# Design review: a minibinder against a Cryosericum DUF488 family protein

A tryptophan sits between two arginines in a loop of the target, a DUF488 family protein from Cryosericum. That loop and a nearby helical stretch form the site for a 92-residue minibinder. All structures and effects on binding here are a model's estimates rather than measurements.

Target sequence: MPKPIQAKRVYEEYSPDDGTRVLVERLWPRGFTRERLHADSWLREIAPTAELRTWYAHDVAKWPEFVTRYTAQFDTQPDLVESLLQIARHGPLTLLYAAKDTEHNSALVLLNYLKGQLKAR

Starting binder: QSFAEMNVNQQSVRALQFLMGGQYQALYDALGIIRKGMGDDKEIVRIVRKARKLVRRLIADPGDQDLPAEIDDLLMQLAKQMQKYEARKAAQ

Modelled complex:
Amino acid sequence: MPKPIQAKRVYEEYSPDDGTRVLVERLWPRGFTRERLHADSWLREIAPTAELRTWYAHDVAKWPEFVTRYTAQFDTQPDLVESLLQIARHGPLTLLYAAKDTEHNSALVLLNYLKGQLKAR
Amino acid sequence: QSFAEMNVNQQSVRALQFLMGGQYQALYDALGIIRKGMGDDKEIVRIVRKARKLVRRLIADPGDQDLPAEIDDLLMQLAKQMQKYEARKAAQ
Repeated sequence: MPKPIQAKRVYEEYSPDDGTRVLVERLWPRGFTRERLHADSWLREIAPTAELRTWYAHDVAKWPEFVTRYTAQFDTQPDLVESLLQIARHGPLTLLYAAKDTEHNSALVLLNYLKGQLKAR
Repeated sequence: QSFAEMNVNQQSVRALQFLMGGQYQALYDALGIIRKGMGDDKEIVRIVRKARKLVRRLIADPGDQDLPAEIDDLLMQLAKQMQKYEARKAAQ
């Protein structure tokens, strides 16, 4: 009985099928009101730390190491991870992100981590 | 440790922490210290001037929801340029 988990860029169209919509960016996305964004919650703390963001500084050459370090961050945040897993167990979960790079963004790292956690549990 | 005594990486992290924590005056002042210390790099000066202008606007209107993301983009550009600056100085 799988419940879908997805990541959606904030500029993609809202769907009632998105279920619970969680903004996983540390800063509010440019140009969005609360009404336009349709986020049910804002989980700033799960986003990459200041240390990780400034080290990465949008340098795609660092992406494999970024994935490793960001995944390690989740191990220090079990309560935050569990809060997202609980949402996913009770209905669809959509992670909202603002990044332009749809292949190298933090929300995809979190998405893949959560999918792995759901399979193992 | 004062901001001026921090290395480039520590300064970049602290500046972003000021933005995320809403400490906009502290961010404004920190950017000034960066410009003084690395004022021989034209790109750093350009980025800092632009960031300080936006931070000043955010100090005047702390509820602005767009400025933090614009400033964040500039801080990431700045961090990258400061890393290059440090690498050049270490090679001399």

At the start, the binder's first helix lays Ser12, Val13 and Leu16 on the target's helical stretch, with Met20 against target Arg26. Its fourth helix runs from Asp66, beside target Arg30, to Gln83, beside target Thr54. A script chooses the binder mutations, and each trial builds on the running best, initially the starting design.

## 1. S12R, E70Y and K80F

The variant carrying S12R, E70Y and K80F is predicted to engage the target far less strongly than the running best. Binder Ser12 and Glu70 originally rest on target Thr54 and Arg30, while Lys80 grazes Ala57. The variant has no reliable placement. Added bulk or the loss of an acid beside Arg30 could be responsible.

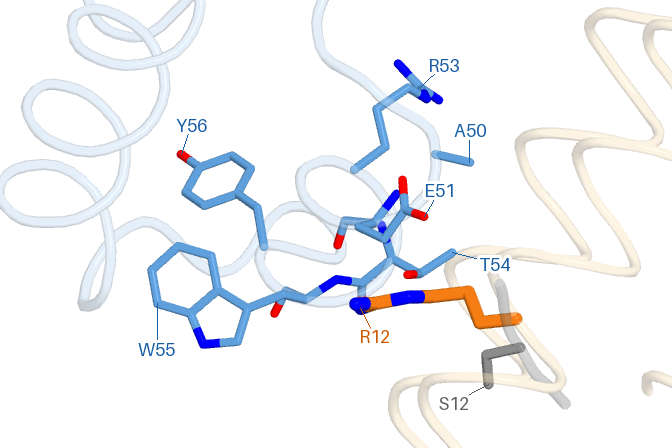
S12R laid onto the earlier pose near target Glu51, Arg53 and Thr54, with the old side chain gray, the new one orange and target residues blue. In every panel, a dashed line is a polar contact in that particular model; only those that persist from model to model count as bonds in the text.

## 2. D73S

D73S seems to diminish predicted affinity. Neither side chain makes a steady target contact, so the cause is unclear. Elsewhere, binder Val13 gains target Thr54, but Leu16 and Gln83 lose it, and Met76 leaves target His58. The aspartate may help indirectly, through its charge near an arginine-rich surface.

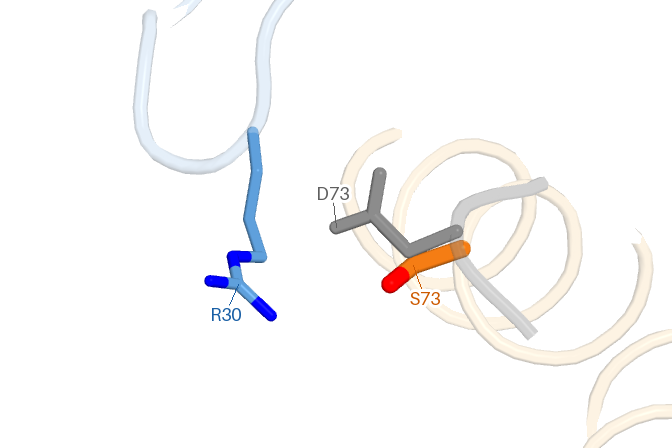
D73S with target Arg30.

## 3. D72Y and Q83T

With D72Y and Q83T, the computed binding outlook is strongly negative. In the running best, binder Asp72 touches target Leu27 and forms a salt bridge with Arg53, while Gln83 hydrogen-bonds to the Thr54 backbone. Tyrosine lacks the charge and threonine has less reach. Either could explain why the model cannot place this variant confidently.

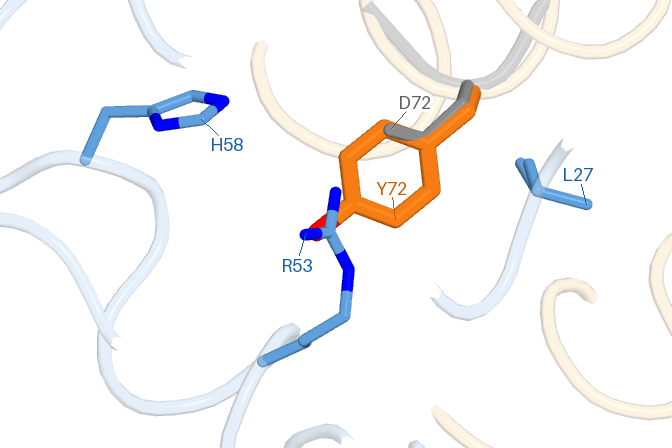
D72Y laid onto the earlier pose, with target Leu27, Arg53 and His58.

## 4. D66I

The D66I variant is expected to bind less strongly than the running best. Binder Asp66 lies against target Arg30 and hydrogen-bonds to the Gly31 backbone. An isoleucine side chain offers neither a hydrogen bond nor a countercharge, which plausibly accounts for the uncertain pose.

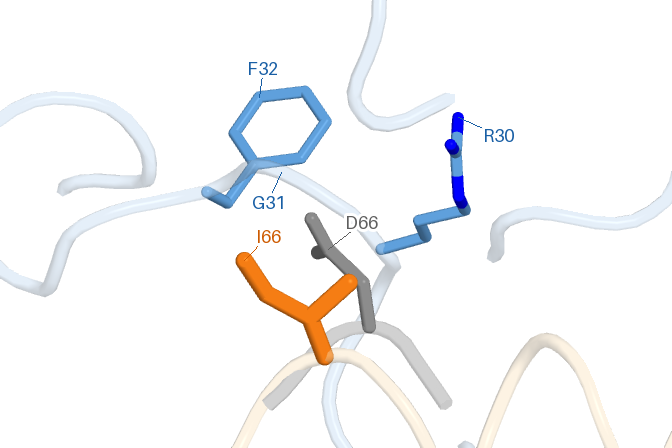
D66I with target Arg30, Gly31 and Phe32.

## 5. Q17K, D73T and M76E

Together, Q17K, D73T and M76E appear to cut modelled affinity sharply. Binder Gln17 only brushes target Ala50 and Glu51, and Asp73 has no steady partner, but Met76 covers Arg53, Thr54 and His58. No dependable pose emerges. A charge in place of that nonpolar cover is one suspect among three.

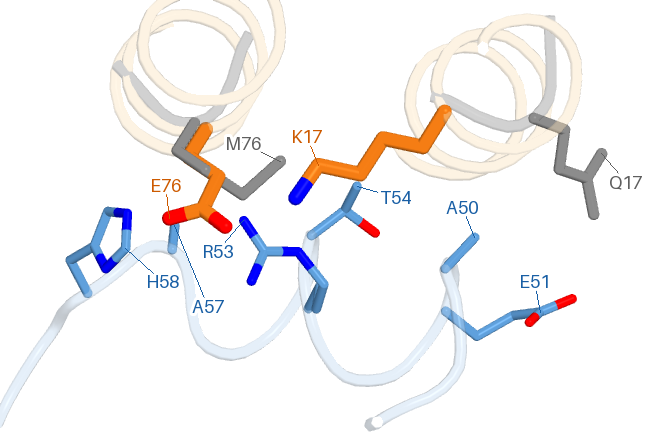
M76E and Q17K laid onto the earlier pose, with target Ala50, Glu51, Arg53, Thr54 and His58.

## 6. S12N

The binding forecast for S12N is very poor. Binder Ser12 sits against target Thr54, and swapping it for asparagine is enough to leave the pose unresolved. This suggests a tight spot with little room for a larger polar side chain.

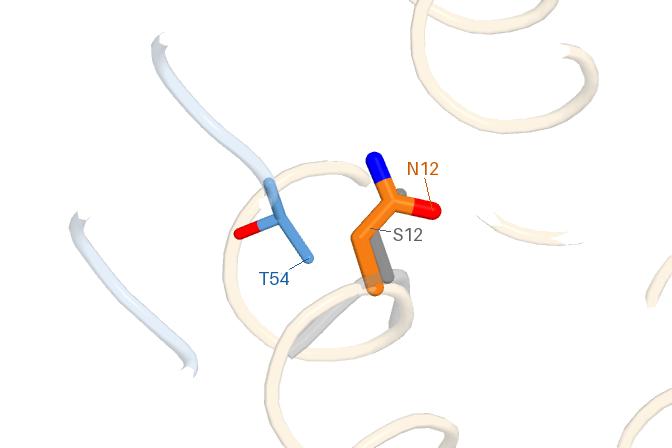
S12N laid onto the earlier pose, with target Thr54.

## 7. L16K, M20I and K80E

The variant with L16K, M20I and K80E is predicted to bind much more weakly than the running best. Binder Leu16 originally fits against target Ala50, Arg53 and Thr54, Met20 meets Arg26, and Lys80 skims Ala57. The variant finds no convincing position. Lysine at 16 could put like charges together at Arg53, though its effect is not isolated.

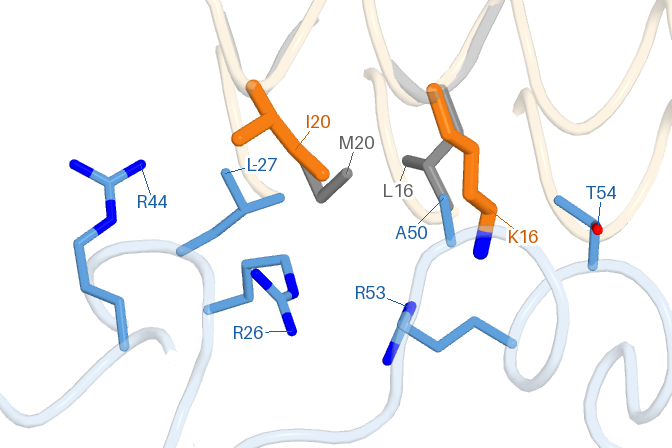
L16K and M20I laid onto the earlier pose, with target Arg26, Ala50, Arg53 and Thr54.

## 8. L19Y, D72E and A79L

L19Y, D72E and A79L seem to lower predicted affinity greatly. Binder Leu19 lightly touches target Leu27, Ala79 lightly touches Thr54 and Ala57, and Asp72 pairs with Arg53. Glutamate keeps the charge, yet the pose becomes unreliable. All three replacements are larger, so crowding is a reasonable guess.

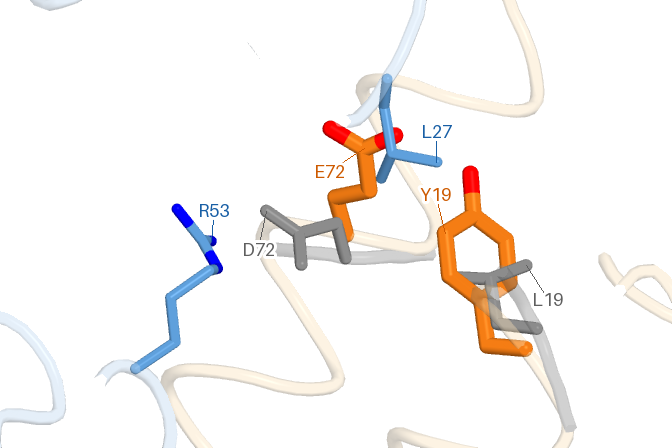
D72E and L19Y laid onto the earlier pose, with target Leu27 and Arg53.

## 9. Q17K, E70D and M76R

For Q17K, E70D and M76R, the modelled outlook is strongly unfavorable. The mutations add a positive charge by target Ala50 and Glu51, shorten the acid lying on Arg30, and put arginine where binder Met76 meets Arg53. The model settles on no trustworthy pose. Position 76 may dislike either charge, but trial 5 also includes Q17K, which clouds that reading.

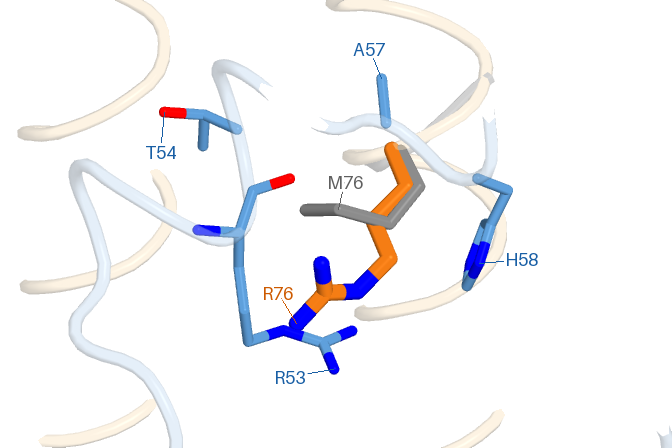
M76R laid onto the earlier pose, with target Arg53, Thr54, Ala57 and His58.

## 10. D72W, D73Q and K80L

The D72W, D73Q and K80L variant is computed to engage far more weakly than the running best. It gives up binder Asp72's salt bridge to target Arg53, the neighboring acid, and a lysine that hardly reaches target Ala57. Its placement is uncertain. Losing two negative charges beside a basic surface is a plausible cause, as is the tryptophan's bulk.

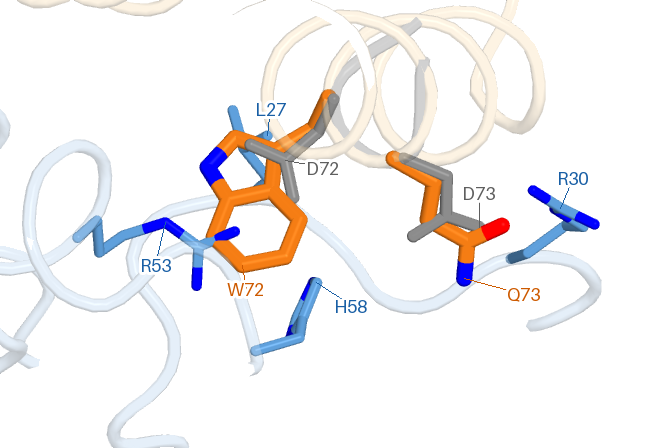
D72W and D73Q laid onto the earlier pose, with target Leu27, Arg30, Arg53 and His58.

## 11. Q65D and M76L

Q65D with M76L appears to reduce predicted affinity. Binder position 65 stays on target Trp28, but Leu76 touches only Ala57, where methionine reaches Arg53, Thr54 and His58. Target Thr54 gains binder Val13 while losing Ser12, Leu16 and the Gln83 hydrogen bond. Leucine's shape may fit poorly, although Q65D could contribute.

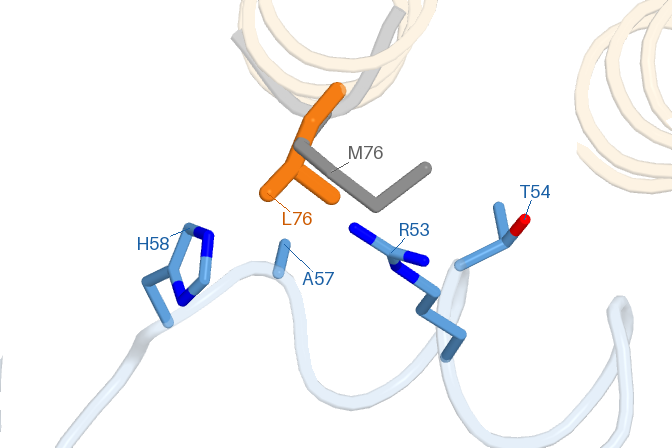
M76L with target Arg53, Thr54, Ala57 and His58.

## 12. V13Y, M20W and Q65F

The computed outlook for V13Y, M20W and Q65F is negative. Aromatic rings replace binder Val13 on target Ala50 and Glu51, Met20 on Arg26, and Gln65 on Trp28. Rings can stack on arginine or tryptophan, but no credible pose shows them doing so. One or more may be too large.

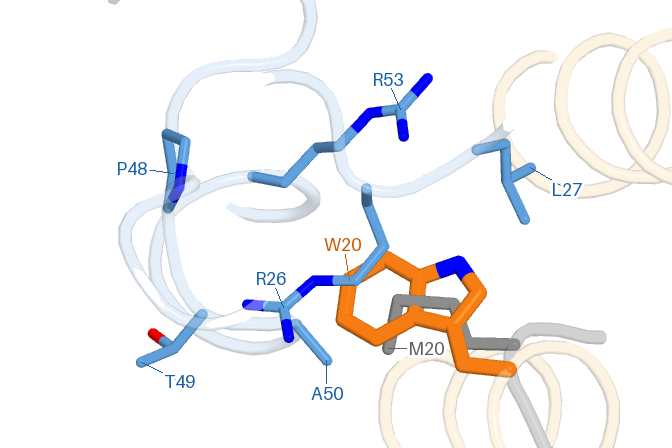
M20W with target Arg26, Leu27, Ala50 and Arg53.

## 13. L16W

The L16W variant is predicted to bind about as strongly as the running best. Tryptophan keeps leucine's contacts with target Ala50, Arg53 and Thr54 and adds Arg26, while binder Met20 picks up target Leu27. There appears to be room for a large nonpolar group, but the extra contact brings no clear gain, and leucine stays.

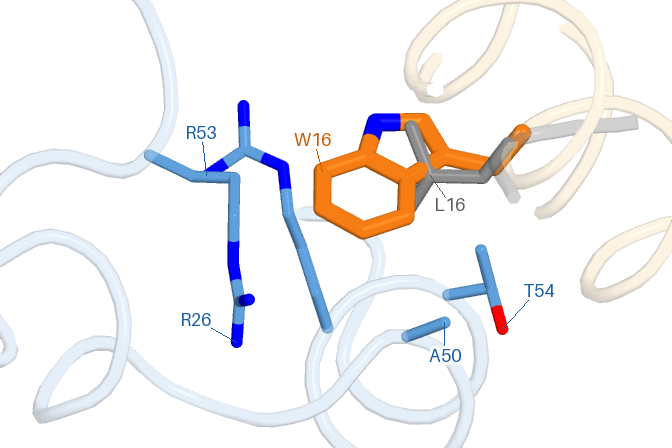
L16W with target Arg26, Ala50, Arg53 and Thr54.

## 14. M20G and Q83M

M20G and Q83M seem to leave modelled affinity intact. Binder position 20 loses target Arg26, and position 83 loses its hydrogen bond to Thr54. Binder Ser12 and Met76 also leave target Thr54 and His58, respectively. In possible compensation, binder Val13 gains target Thr54 and Gln17 hydrogen-bonds to Glu51. Neither original side chain looks indispensable, and the running best stands.

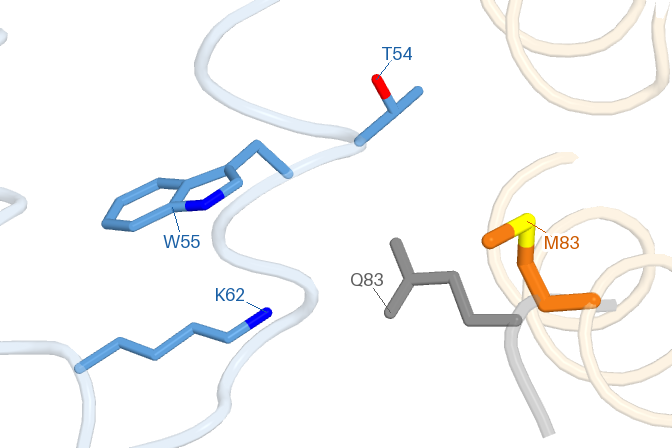
Q83M with target Thr54, Trp55 and Lys62.

## 15. L19K

The predicted binding outlook for L19K is strongly negative. Binder Leu19 makes only glancing contact with target Leu27, so lost packing hardly explains why no firm pose remains. Lysine may be repelled by the nearby target arginines, or leucine may support the binder's own fold.

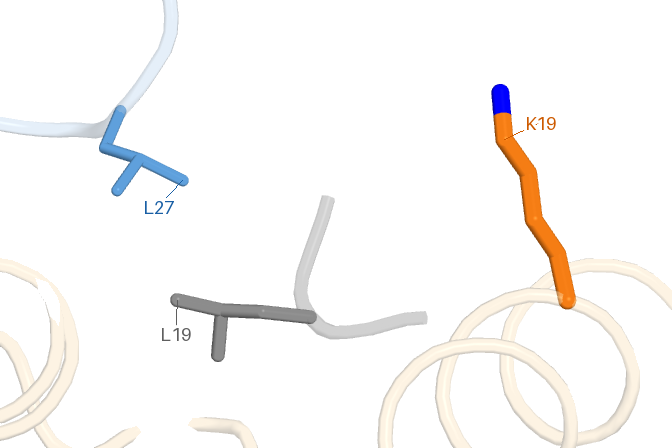
L19K laid onto the earlier pose, with target Leu27.

## 16. M20E

The M20E variant is predicted to engage the target far more strongly than the running best. Glutamate keeps methionine's contact with target Arg26 and adds a salt bridge to Arg53, while binder Val13 gains target Thr54. Charge pairing is the likely reason, since the nonpolar residues and glycine tried here cannot supply it. M20E is carried forward.

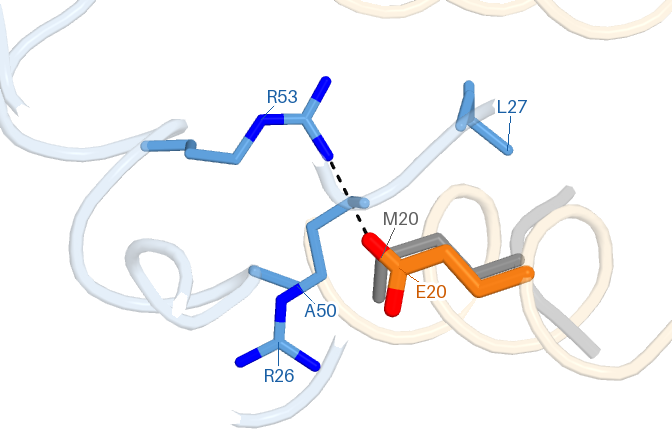
M20E with target Arg26, Leu27, Ala50 and Arg53.

## 17. N9Q, S12A and M76I

N9Q, S12A and M76I, added to M20E, seem to enhance predicted affinity. Binder position 9 has no steady contact either way. Ala12 settles on target Thr54, which serine only grazes in the running best. Ile76 meets target Arg53, Ala57 and His58, where methionine now reaches only Arg53.

Binder Leu16 also gains target Arg53, Ala79 gains Thr54, and Gln83 hydrogen-bonds to the Trp55 backbone. Compact side chains may let the helices seat more closely. The three mutations share the credit and are all kept.

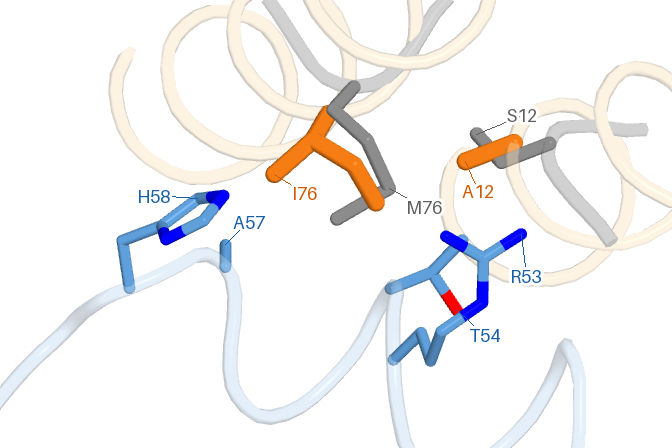
M76I and S12A with target Arg53, Thr54, Ala57 and His58.

## 18. V13A and Q17E

With V13A and Q17E, the computed binding outlook is positive. Binder Ala13 retains only target Glu51, giving up valine's contacts with Ala50 and Thr54. Glu17 rests on target Ala50, which glutamine merely brushes, and binder Ile76 gains target Thr54. Less bulk may improve the seating, or the added acid may suit the basic site, though it makes no salt bridge. Both mutations are kept.

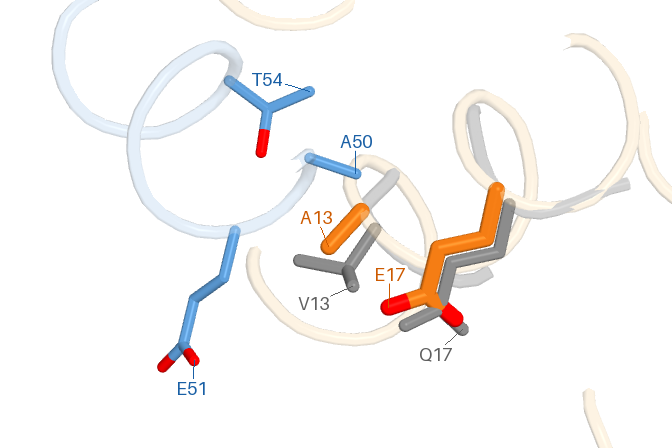
V13A and Q17E with target Ala50, Glu51 and Thr54.

## The resulting design

The best design overall combines N9Q, S12A, V13A, Q17E, M20E and M76I. It is predicted to bind far better than the start, with a confidently modelled interface.

Final binder: QSFAEMNVQQQAARALEFLEGGQYQALYDALGIIRKGMGDDKEIVRIVRKARKLVRRLIADPGDQDLPAEIDDLLIQLAKQMQKYEARKAAQ

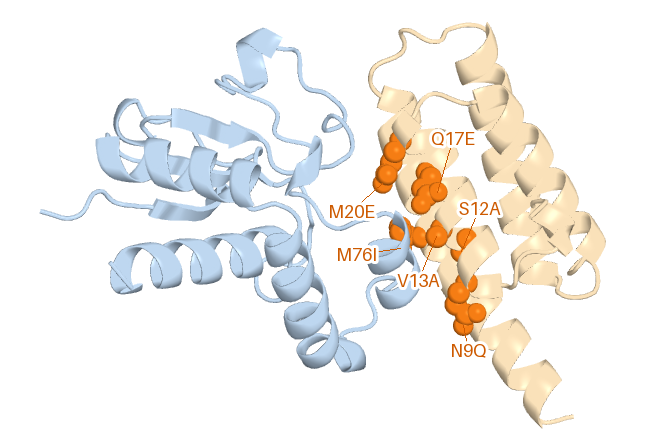
The final complex, with the target pale blue, the binder pale orange and side chains that differ from the start as orange spheres.

## What this target wants

The predictions favor acids facing the target's arginines. Binder Glu20 and Asp72 both form salt bridges with target Arg53, and Glu20 also lies on Arg26 and makes a backbone hydrogen bond with Arg44. At the loop, binder Asp66, Ala69 and Glu70 meet target Arg30, with Asp66 bonded to the Gly31 backbone. Single mutations support Glu20, Asp66 and the noncontacting Asp73, while Asp72 changes only alongside other positions.

Around target Thr54, the models favor close nonpolar packing: alanines at binder positions 12, 13 and 79, leucine or tryptophan at 16, and isoleucine at 76, with Leu19 nearby on target Leu27. Binder Gln83 hydrogen-bonds to target Lys62 and the Thr54 and Trp55 backbone, although it appears replaceable in an earlier design.

The clearest things to avoid, by these predictions, are a larger polar residue at binder position 12, lysine at 19, and removal of the acids at 66 and 73. Charges at 16 or 76 and aromatic rings at 13, 20 or 72 are also suspect, but that evidence comes only from combined mutations.